The target was Gamma-glutamylcyclotransferase AIG2-like domain-containing protein.

Target sequence: MGRKKYYIAYGSNLSVEQMVCRCPDVKVIGTAVIEDYALLFKGCATIEQREGKKVPVLIWEISPSDEKNLDRYEGYPNFYYKKDLTLTVQMTGTDASQELTAMVYIMDERRRLASPTGYYYKVLADGYEDFGFDKAILEQALVDSVGKRTARVFLNGYQDDCRG

Starting minibinder sequence: MSPVELAVQIVKQIIQQYKEKDPNLSEEEIKELAKKLFVKFLRRILKRRGNSPSTDKELSEALKELIKAVLSQ

Backbone model:
């Protein structure tokens, strides 16, 4: 029986709907920024070290059974590996911050950059809107992953959900 | 954690972000945002976890406590 831990979400698990389905025990802890990392798309989202870049994140508390569910969903250890990061977390419901160590899933760096599906991108965009994250970071991640021209075409057309 | 409790926590987190970005939000604006967000996220959570019976009284009391909490920050 393991202990509860903190978990860093930067991708589709910014979606409250997805997290409550996978992680029955989940709690919201706060938000943070991962400094000197860039958000990138390789179909799904990942992060990689990049001086001067930053990634806004939501911090969840998860149980050991929640972590097992996330491992299965993320395809750990084959698609994503785990890393612990220590972050300054802005705690929910207070003006206090704390240094917390939290686990993050990172895709193998050798995997190719590739466009997300429109649905996947919309999930992230909705999460960014919900939690007040700067959408320019999300759009720049797309530019960095597929180039300016492809990103522009993608951003103009990815919303095909009329009432989703 | 119950769907109502989780919705309250999510809304507290989101309102904290709005206040940081716009410290001039009025109490009326914060109350309206809290109501809107509470309904939005509770519906999303219940959709995924299935229907969990909550009375109108329980929902009204949770919303009142949420509004009190976010206005006291």
């Amino acid at each position: 029986m393991g202990r509860k831990k903190y978990y860093i979400a930067y991708g589709s698990n910014l979606s409250v709907e997805q997290m409550v389905c996978r992680c029955p025990d989940v709690k919201v802890i706060g938000t943070a920024v991962i400094e000197d990392y860039a958000l990138l798309f390789k179909g799904c989202a990942t992060i990689e070290q990049r001086e001067g870049k930053k990634v806004p994140v939501l911090i969840w508390e998860i149980s050991p059974s929640d972590e097992k569910n996330l491992d299965r969903y993320e395809g750990y250890p084959n698609f994503y590996y785990k890393k612990d990061l220590t972050l300054t977390v802005q705690m929910t419901g207070t003006d206090a911050s704390q240094e917390l160590t939290a686990m993050v899933y990172i895709m193998d760096e050798r995997r190719r950059l590739a466009s997300p599906t429109g649905y996947y991108y919309k999930v992230l965009a909705d999460g960014y809107e919900d939690f007040g994250f700067d959408k320019a970071i999300l759009e720049q991640a797309l530019v960095d992953s597929v180039g300016k021209r492809t990103a522009r075409v993608f951003l103009n057309g990815y919303q095909d959900d009329c009432r989703g | 954690m119950s769907p109502v409790e989780l919705a309250v926590q999510i809304v507290k987190q989101i309102i904290q972000q709005y206040k940081e970005k716009d410290p001039n939000l009025s109490e009326e604006e914060i109350k309206e945002l809290a109501k809107k967000l509470f309904v939005k996220f509770l519906r999303r959570i219940l959709k995924r976890r299935g229907n969990s019976p909550s009375t109108d009284k329980e929902l009204s009391e949770a919303l009142k406590e949420l509004i009190k909490a976010v206005l006291s920050q």

Nothing here was measured: the structures were predicted, and every binding outcome was inferred from them.

The first mutant was Gln13Thr, and its predicted binding improved greatly. In helix 1 of the binder, Gln13 had lain against target Val28, Gly30, Thr92 and Phe131, with a hydrogen bond to Thr92. Threonine kept that bond and the Val28 and Phe131 contacts, while binder Gln17 gained packing against Phe131. A compact side chain bearing both a methyl and a hydroxyl probably suited this partly apolar site. The mutant became the template, the design on which further substitutions were made.

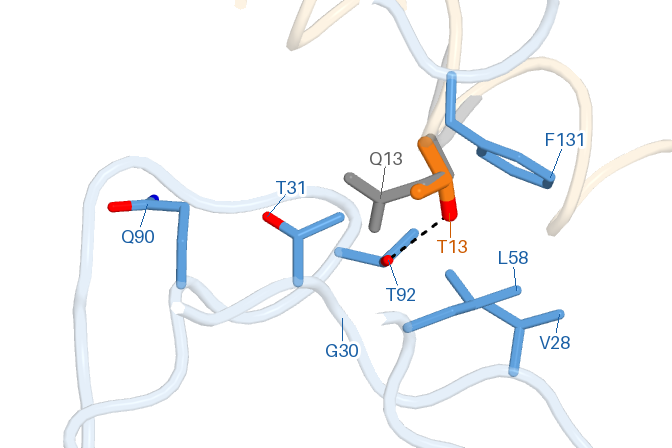
Gln13Thr near target Val28, Thr92 and Phe131, with the old side chain in gray, the new one in orange and target residues in blue. Dashes in these pictures mark polar contacts in a single prediction; the description keeps to bonds found in a majority of the models.

The Gln17Asn mutant was predicted to bind about as well as the template. The shorter amide in helix 1 still hydrogen-bonded to the backbone of target Phe131, but no longer packed against that residue or bonded to target Thr31. Those contacts apparently added little, and Gln17 stayed.

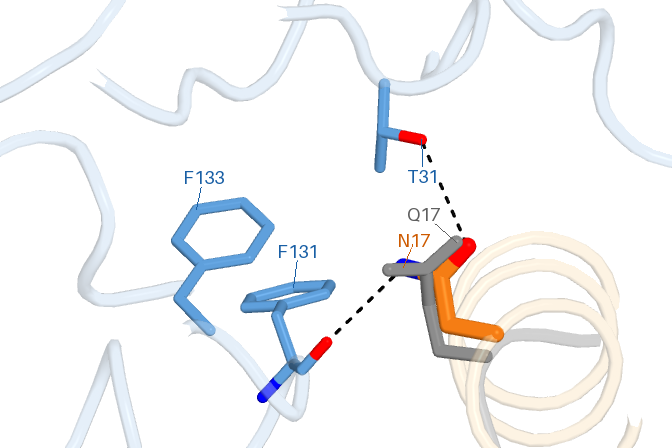
Gln17Asn with target Thr31, Phe131 and Phe133.

As a result of Gln9Phe+Arg48Lys, computed affinity fell sharply. In helix 1, Phe9 only grazed target Val28 and Thr92, as glutamine had. In helix 2, Lys48 kept arginine's contacts with target Glu17 and Val20 but lost Cys21. Binder Arg49 also lost a hydrogen bond to the target Cys23 backbone, and Gln17 its packing against target Phe131, although Tyr18 gained a bond to the target Glu129 backbone. Neither substitution could be blamed alone, and both were dropped.

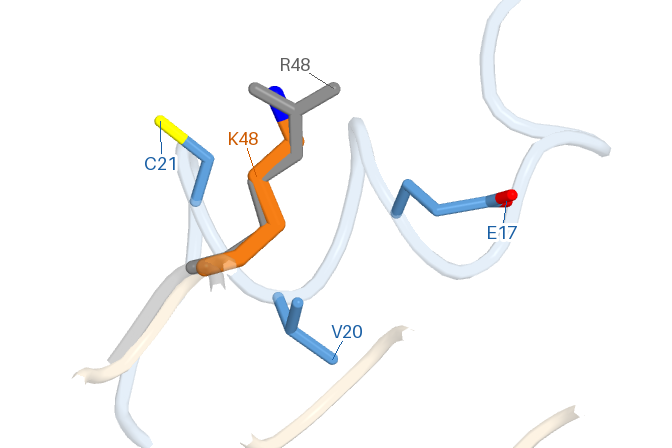
Arg48Lys with target Glu17, Val20 and Cys21.

For Phe41Tyr, the affinity prediction was a steep decline from the template. Phe41, in helix 2, had rested against target Val16 and Asp130. Tyrosine kept the Val16 contact but traded packing against Asp130 for a hydrogen bond. That bond may not have repaid the cost of fitting a hydroxyl into the interface and stripping it of water. Phe41 was retained.

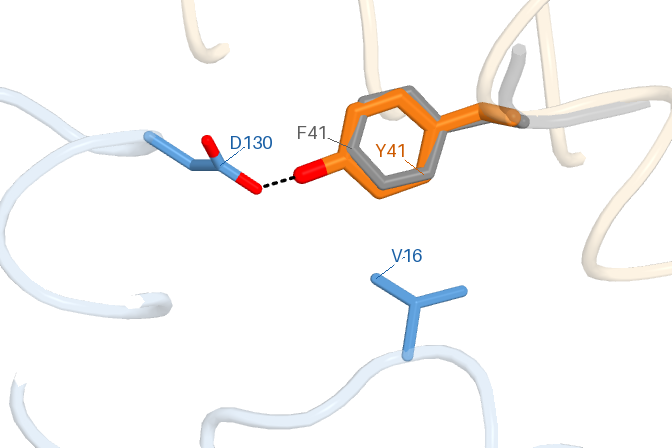
Phe41Tyr with target Val16 and Asp130.

Next came Tyr18Arg, with which modelled binding improved. Tyr18, in helix 1, had only brushed target Glu129 and Asp130. Arginine made no persistent contact, and binder Gln17 stopped packing against target Phe131, so direct contacts did not explain the gain. A positive charge near two acidic target residues may have provided longer-range attraction. This mutant became the template.

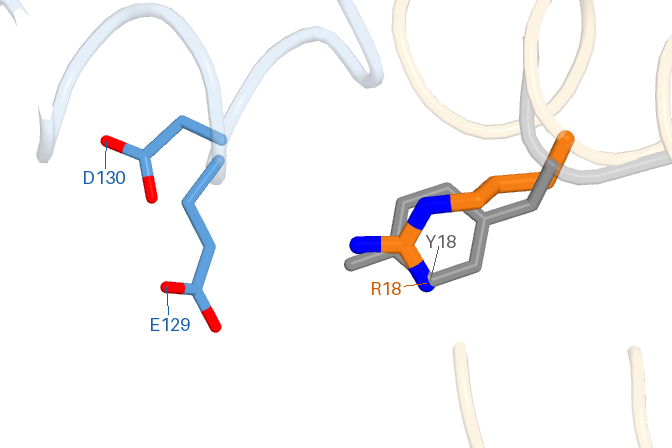
Tyr18Arg with target Glu129 and Asp130.

The Thr13Tyr mutant was expected to bind far less avidly than the template. Threonine had fitted against target Val28 and Phe131 and hydrogen-bonded to Thr92, whereas with tyrosine the binder could not be placed reliably. The aromatic ring was probably too large for a site where threonine had already outperformed glutamine. Thr13 stayed.

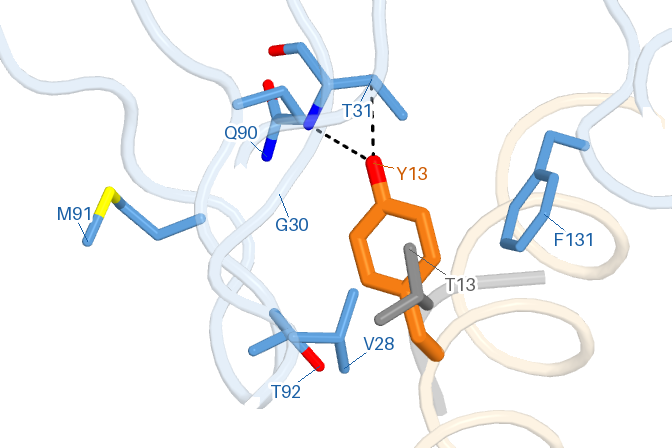
Thr13Tyr with target residues including Val28, Thr92 and Phe131.

When Gln17Asn was made again, now alongside Arg18, predicted affinity held. Glutamine had touched and hydrogen-bonded to target Thr31, while asparagine bonded to the target Phe131 backbone instead. The two arrangements seemed interchangeable, and the template was unchanged.

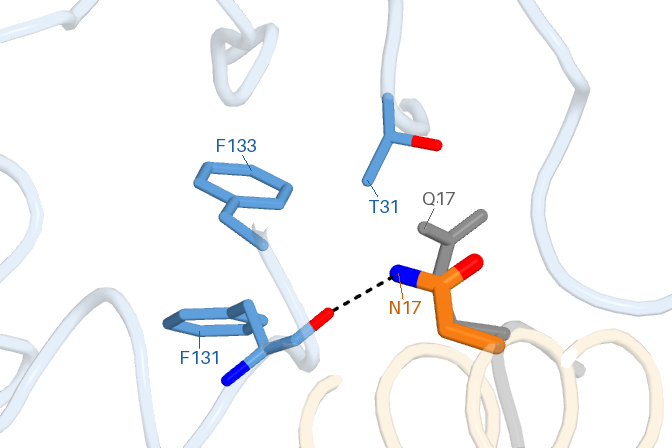
Gln17Asn beside target Thr31, Phe131 and Phe133.

For Lys12Pro+Lys40Pro+Phe41Leu, the computed result was a large drop in affinity. In the template, Lys12 had skimmed target Thr92, Lys40 had formed a salt bridge with target Asp130, and Phe41 had leaned on target Val16 and Asp130. The mutant had no dependable bound structure. Proline lacks the backbone hydrogen that helices use for bonding, so placing one in each interface helix plausibly damaged the fold, though this could not be separated from the loss of the charge and the ring. All three were discarded.

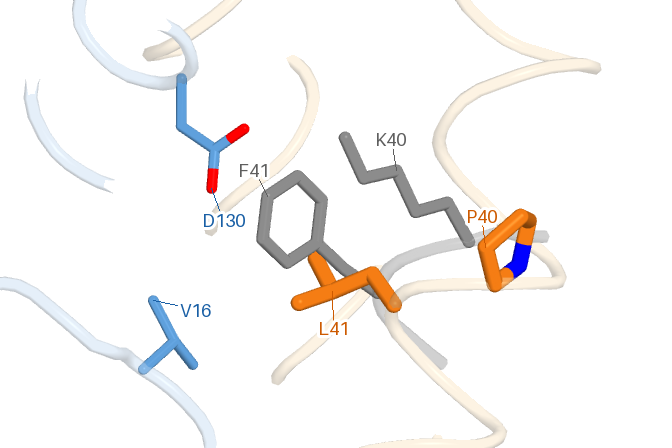
Lys40Pro+Phe41Leu with target Val16 and Asp130.

The consequence of Ile45Leu was weaker predicted binding. Ile45, in helix 2, had spanned target Val16 and Val20, but leucine reached only Val20. Binder Arg48 also lost its packing against Val20, and binder Arg49 its bond to that residue's backbone. Because the two side chains are isomers, the hydrophobic patch appeared sensitive to where they branched. Ile45 was kept.

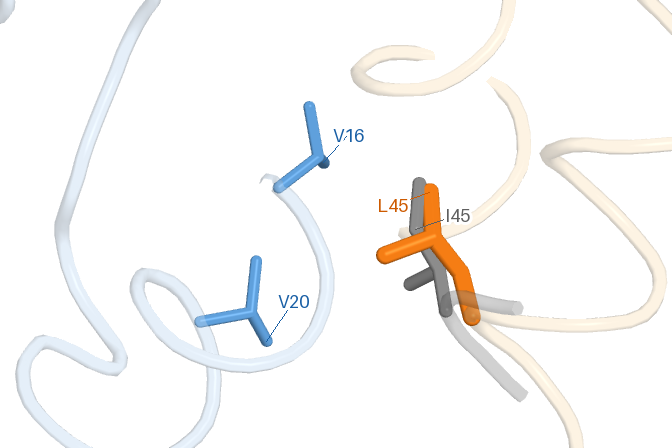
Ile45Leu with target Val16 and Val20.

The Gln9Asn+Arg44Lys mutant was predicted to bind more avidly than the template. Asn9 preserved glutamine's packing against target Val28 and added a hydrogen bond to its backbone, while binder Leu6 picked up target Val26. In helix 2, Lys44 stayed against target Glu17 but lacked arginine's salt bridge with Asp130. The new bond to the target strand was a plausible source of the gain, but neither substitution was tested alone. Both entered the template.

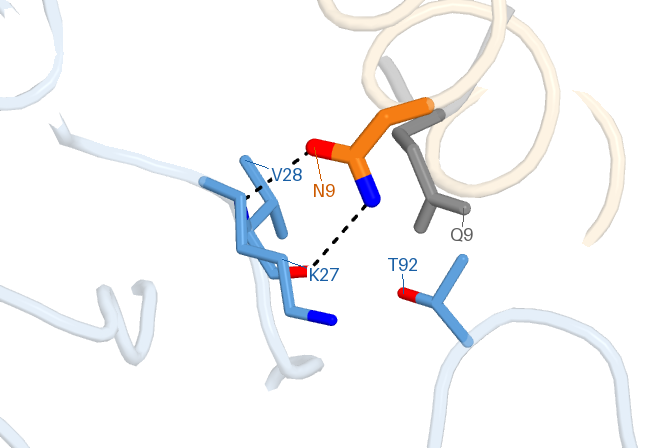
Gln9Asn with target Lys27, Val28 and Thr92.

As a result of Gln16Ser+Arg18His+Arg48Phe, modelled affinity decreased greatly. Gln16, in helix 1, had hydrogen-bonded to the target backbone at Met91, Gly93 and Thr94, whereas the shorter serine made no lasting contact. His18, like arginine, was only marginally in touch with target Glu129 and Asp130, and would be mostly uncharged. Phe48 kept target Glu17 and Cys21 but lost Val20. Binder Asn9 and Leu6 also let go of target Val28 and Val26, respectively, although Lys47 gained a salt bridge with target Glu17. Any of these losses could have contributed, and the mutant was set aside.

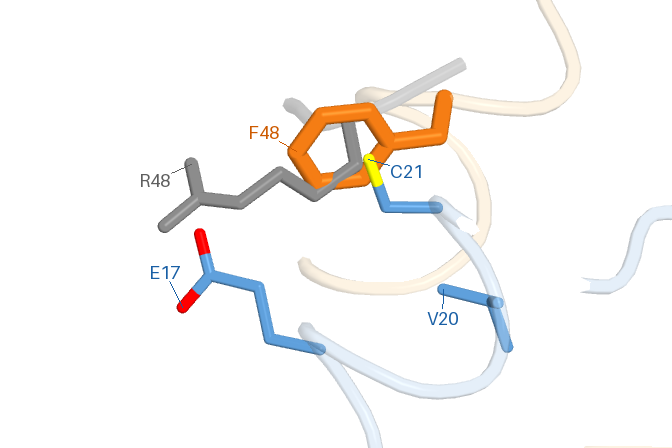
Arg48Phe with target Glu17, Val20 and Cys21.

For Ile14Met, predicted affinity showed no real departure from the template. Methionine in helix 1 lay against target Asp130 and Phe131 just as isoleucine had, suggesting that either hydrophobic shape fitted. Binder Lys44 gained a salt bridge with target Glu17, while Ile45 lost target Val16. The substitution was not adopted from this mutant.

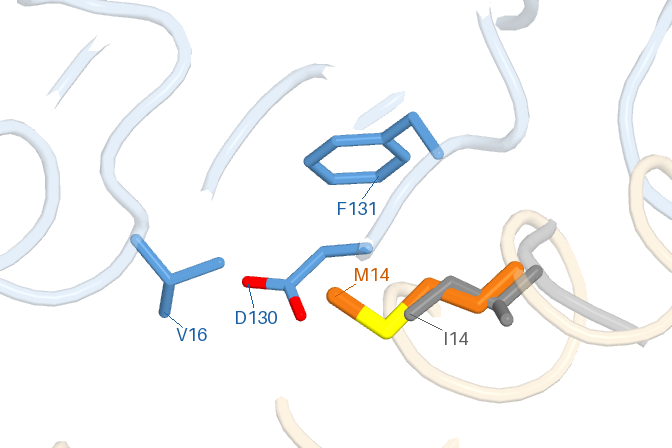
Ile14Met with target Val16, Asp130 and Phe131.

Lys47Arg followed, and computed binding held. Lys47, in helix 2, had no regular partner on the target, whereas arginine formed a salt bridge with target Glu17. Surface ion pairs compete with water, which may explain why this one brought no clear benefit. Lys47 remained.

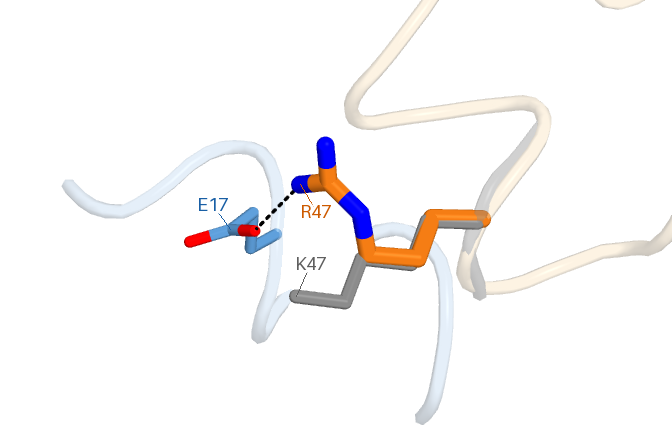
Lys47Arg with target Glu17.

The Lys12Ala+Ile14Met+Gln17Gly mutant was expected to bind more tightly than the template. Ala12, like lysine, scarcely met target Thr92, and Met14 kept the packing against target Asp130 and Phe131. Gly17 gave up target Thr31 and only grazed Phe131 and Gly132. Binder Arg18 now hydrogen-bonded to the backbone of target Glu129 and Asp130, and Leu6 shifted from target Val26 to Val20. Meanwhile, Ile10 lost target Phe131, and Gln16 its bond to target Thr94. Since Ile14Met alone had been neutral, the gain probably required at least one of the other substitutions, perhaps by letting Arg18 settle closer. All three were carried forward.

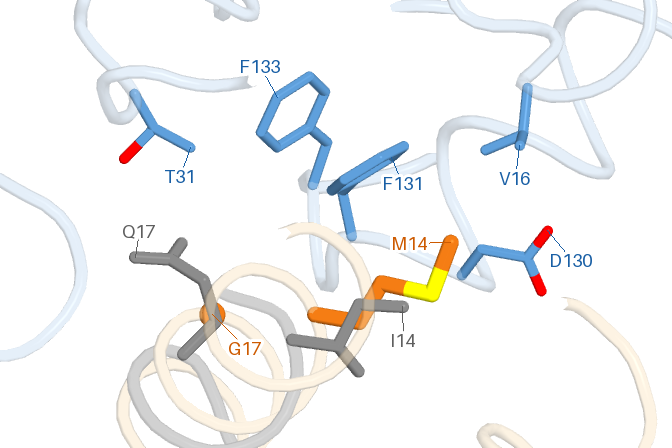
Ile14Met+Gln17Gly with target residues including Thr31, Asp130 and Phe131.

With Phe38Tyr, predicted affinity stayed about level. Neither ring at this helix 2 position engaged the target consistently, so the added hydroxyl presumably had little to disturb at the interface, unlike at binder position 41. The template kept Phe38.

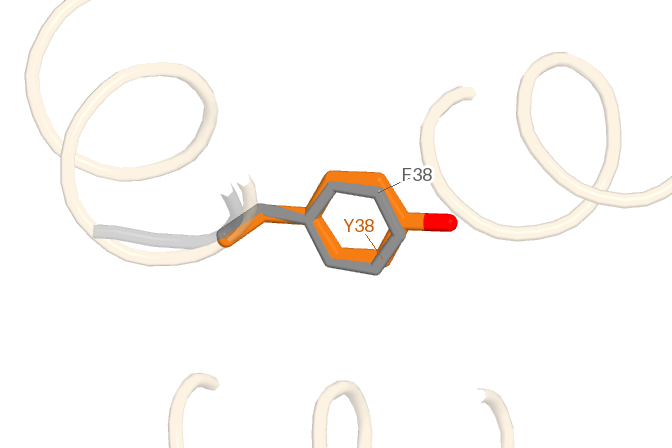
Phe38Tyr, with no target residue near enough to be drawn.

For Ile10Val, the affinity prediction was close to that of the template. Ile10, in helix 1, had touched target Val16 and Trp60, and the smaller valine reached only Val16. Binder Ile45 regained target Val16 while Leu6 lost target Val20, so repacking may have roughly balanced out. Ile10 stayed.

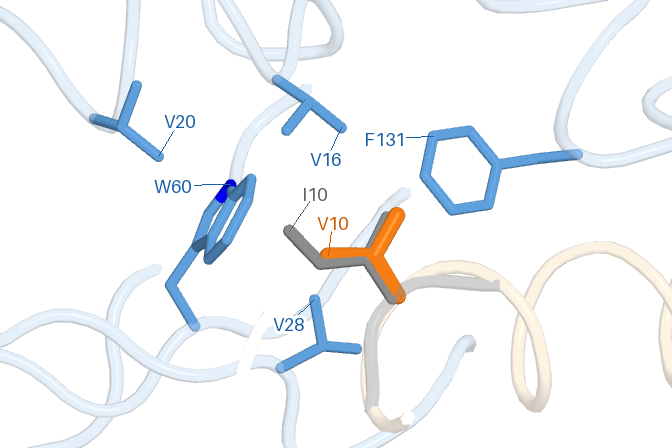
Ile10Val with target residues including Val16, Val20 and Trp60.

Val39Ala+Arg48Ala had little consequence for modelled binding. Position 39, in helix 2, made no sustained target contact with either side chain. Ala48 still touched target Cys21 but lost arginine's salt bridge with Glu17 and its packing against Val20. Arg48 thus seemed dispensable here, which cautioned against blaming its loss alone for the earlier declines. The pair was not adopted.

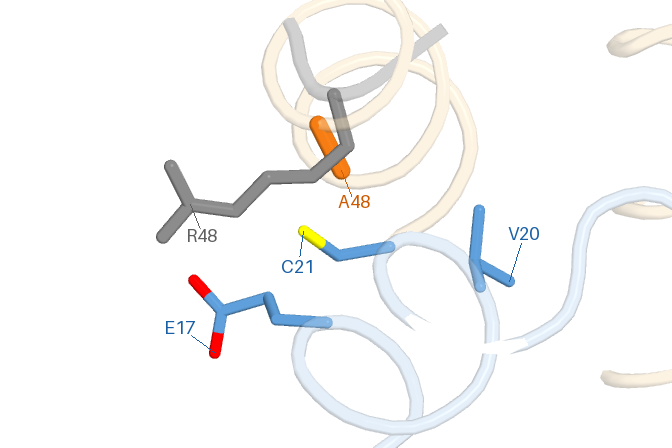
Arg48Ala with target Glu17, Val20 and Cys21.

The Asn51Asp mutant was predicted to bind about as avidly as the template. This binder loop position had no stable target partner as either amide or acid. Binder Leu6 and Arg49 lost their packing against target Val20 without evident cost, and Asn51 was retained.

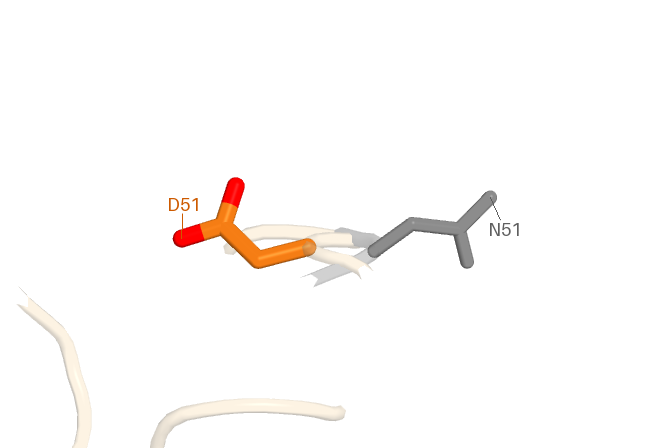
Asn51Asp, with no target residue close enough to show.

The best design overall carried Gln9Asn+Lys12Ala+Gln13Thr+Ile14Met+Gln17Gly+Tyr18Arg+Arg44Lys. Its predicted binding was far better than that of the starting design, and its interface was modelled with confidence.

Final sequence: MSPVELAVNIVATMIQGRKEKDPNLSEEEIKELAKKLFVKFLRKILKRRGNSPSTDKELSEALKELIKAVLSQ

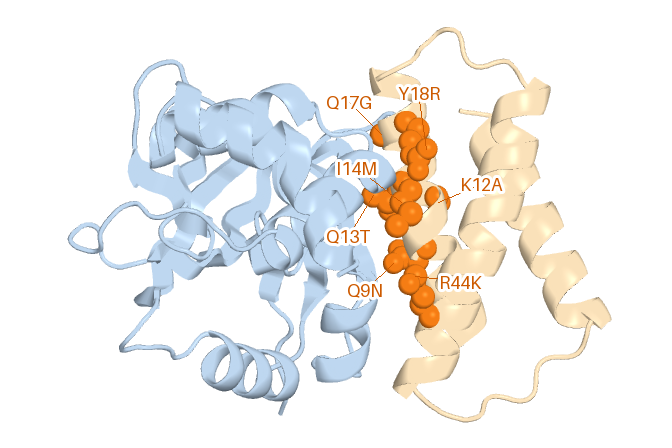
The final complex, with the target in pale blue, the binder in pale orange and side chains that differ from the start as orange spheres.

On binder helix 1, the predictions most clearly favored a compact threonine at position 13, set against target Val28 and Phe131 and bonded to Thr92. Hydrophobic side chains at binder positions 6, 10 and 14 supplied packing, with some freedom of shape at 10 and 14. The favored design also used polar side chains that reached the target backbone: Asn9 to target Val28, Gln16 to target Met91 and Gly93, and the positively charged Arg18 to target Glu129 and Asp130, with a salt bridge to the latter. Of these three, only Arg18 was tested in isolation. Binder position 17 needed no side chain in this setting.

On helix 2, the predictions favored phenylalanine at 41, against target Val16 and Asp130, and isoleucine at 45, against target Val20. Binder Lys44 and Arg48 paired with target Glu17, and Arg49 bonded to the target backbone at Val20, Cys23 and Pro24, but adding or removing a salt bridge to Glu17 mattered little. The predictions argued against a bulky ring at 13, a hydroxyl on the ring at 41 and leucine at 45. Less certainly, because these came in combinations, they also disfavored phenylalanine at 9, a shortened side chain at 16 and prolines within the helices.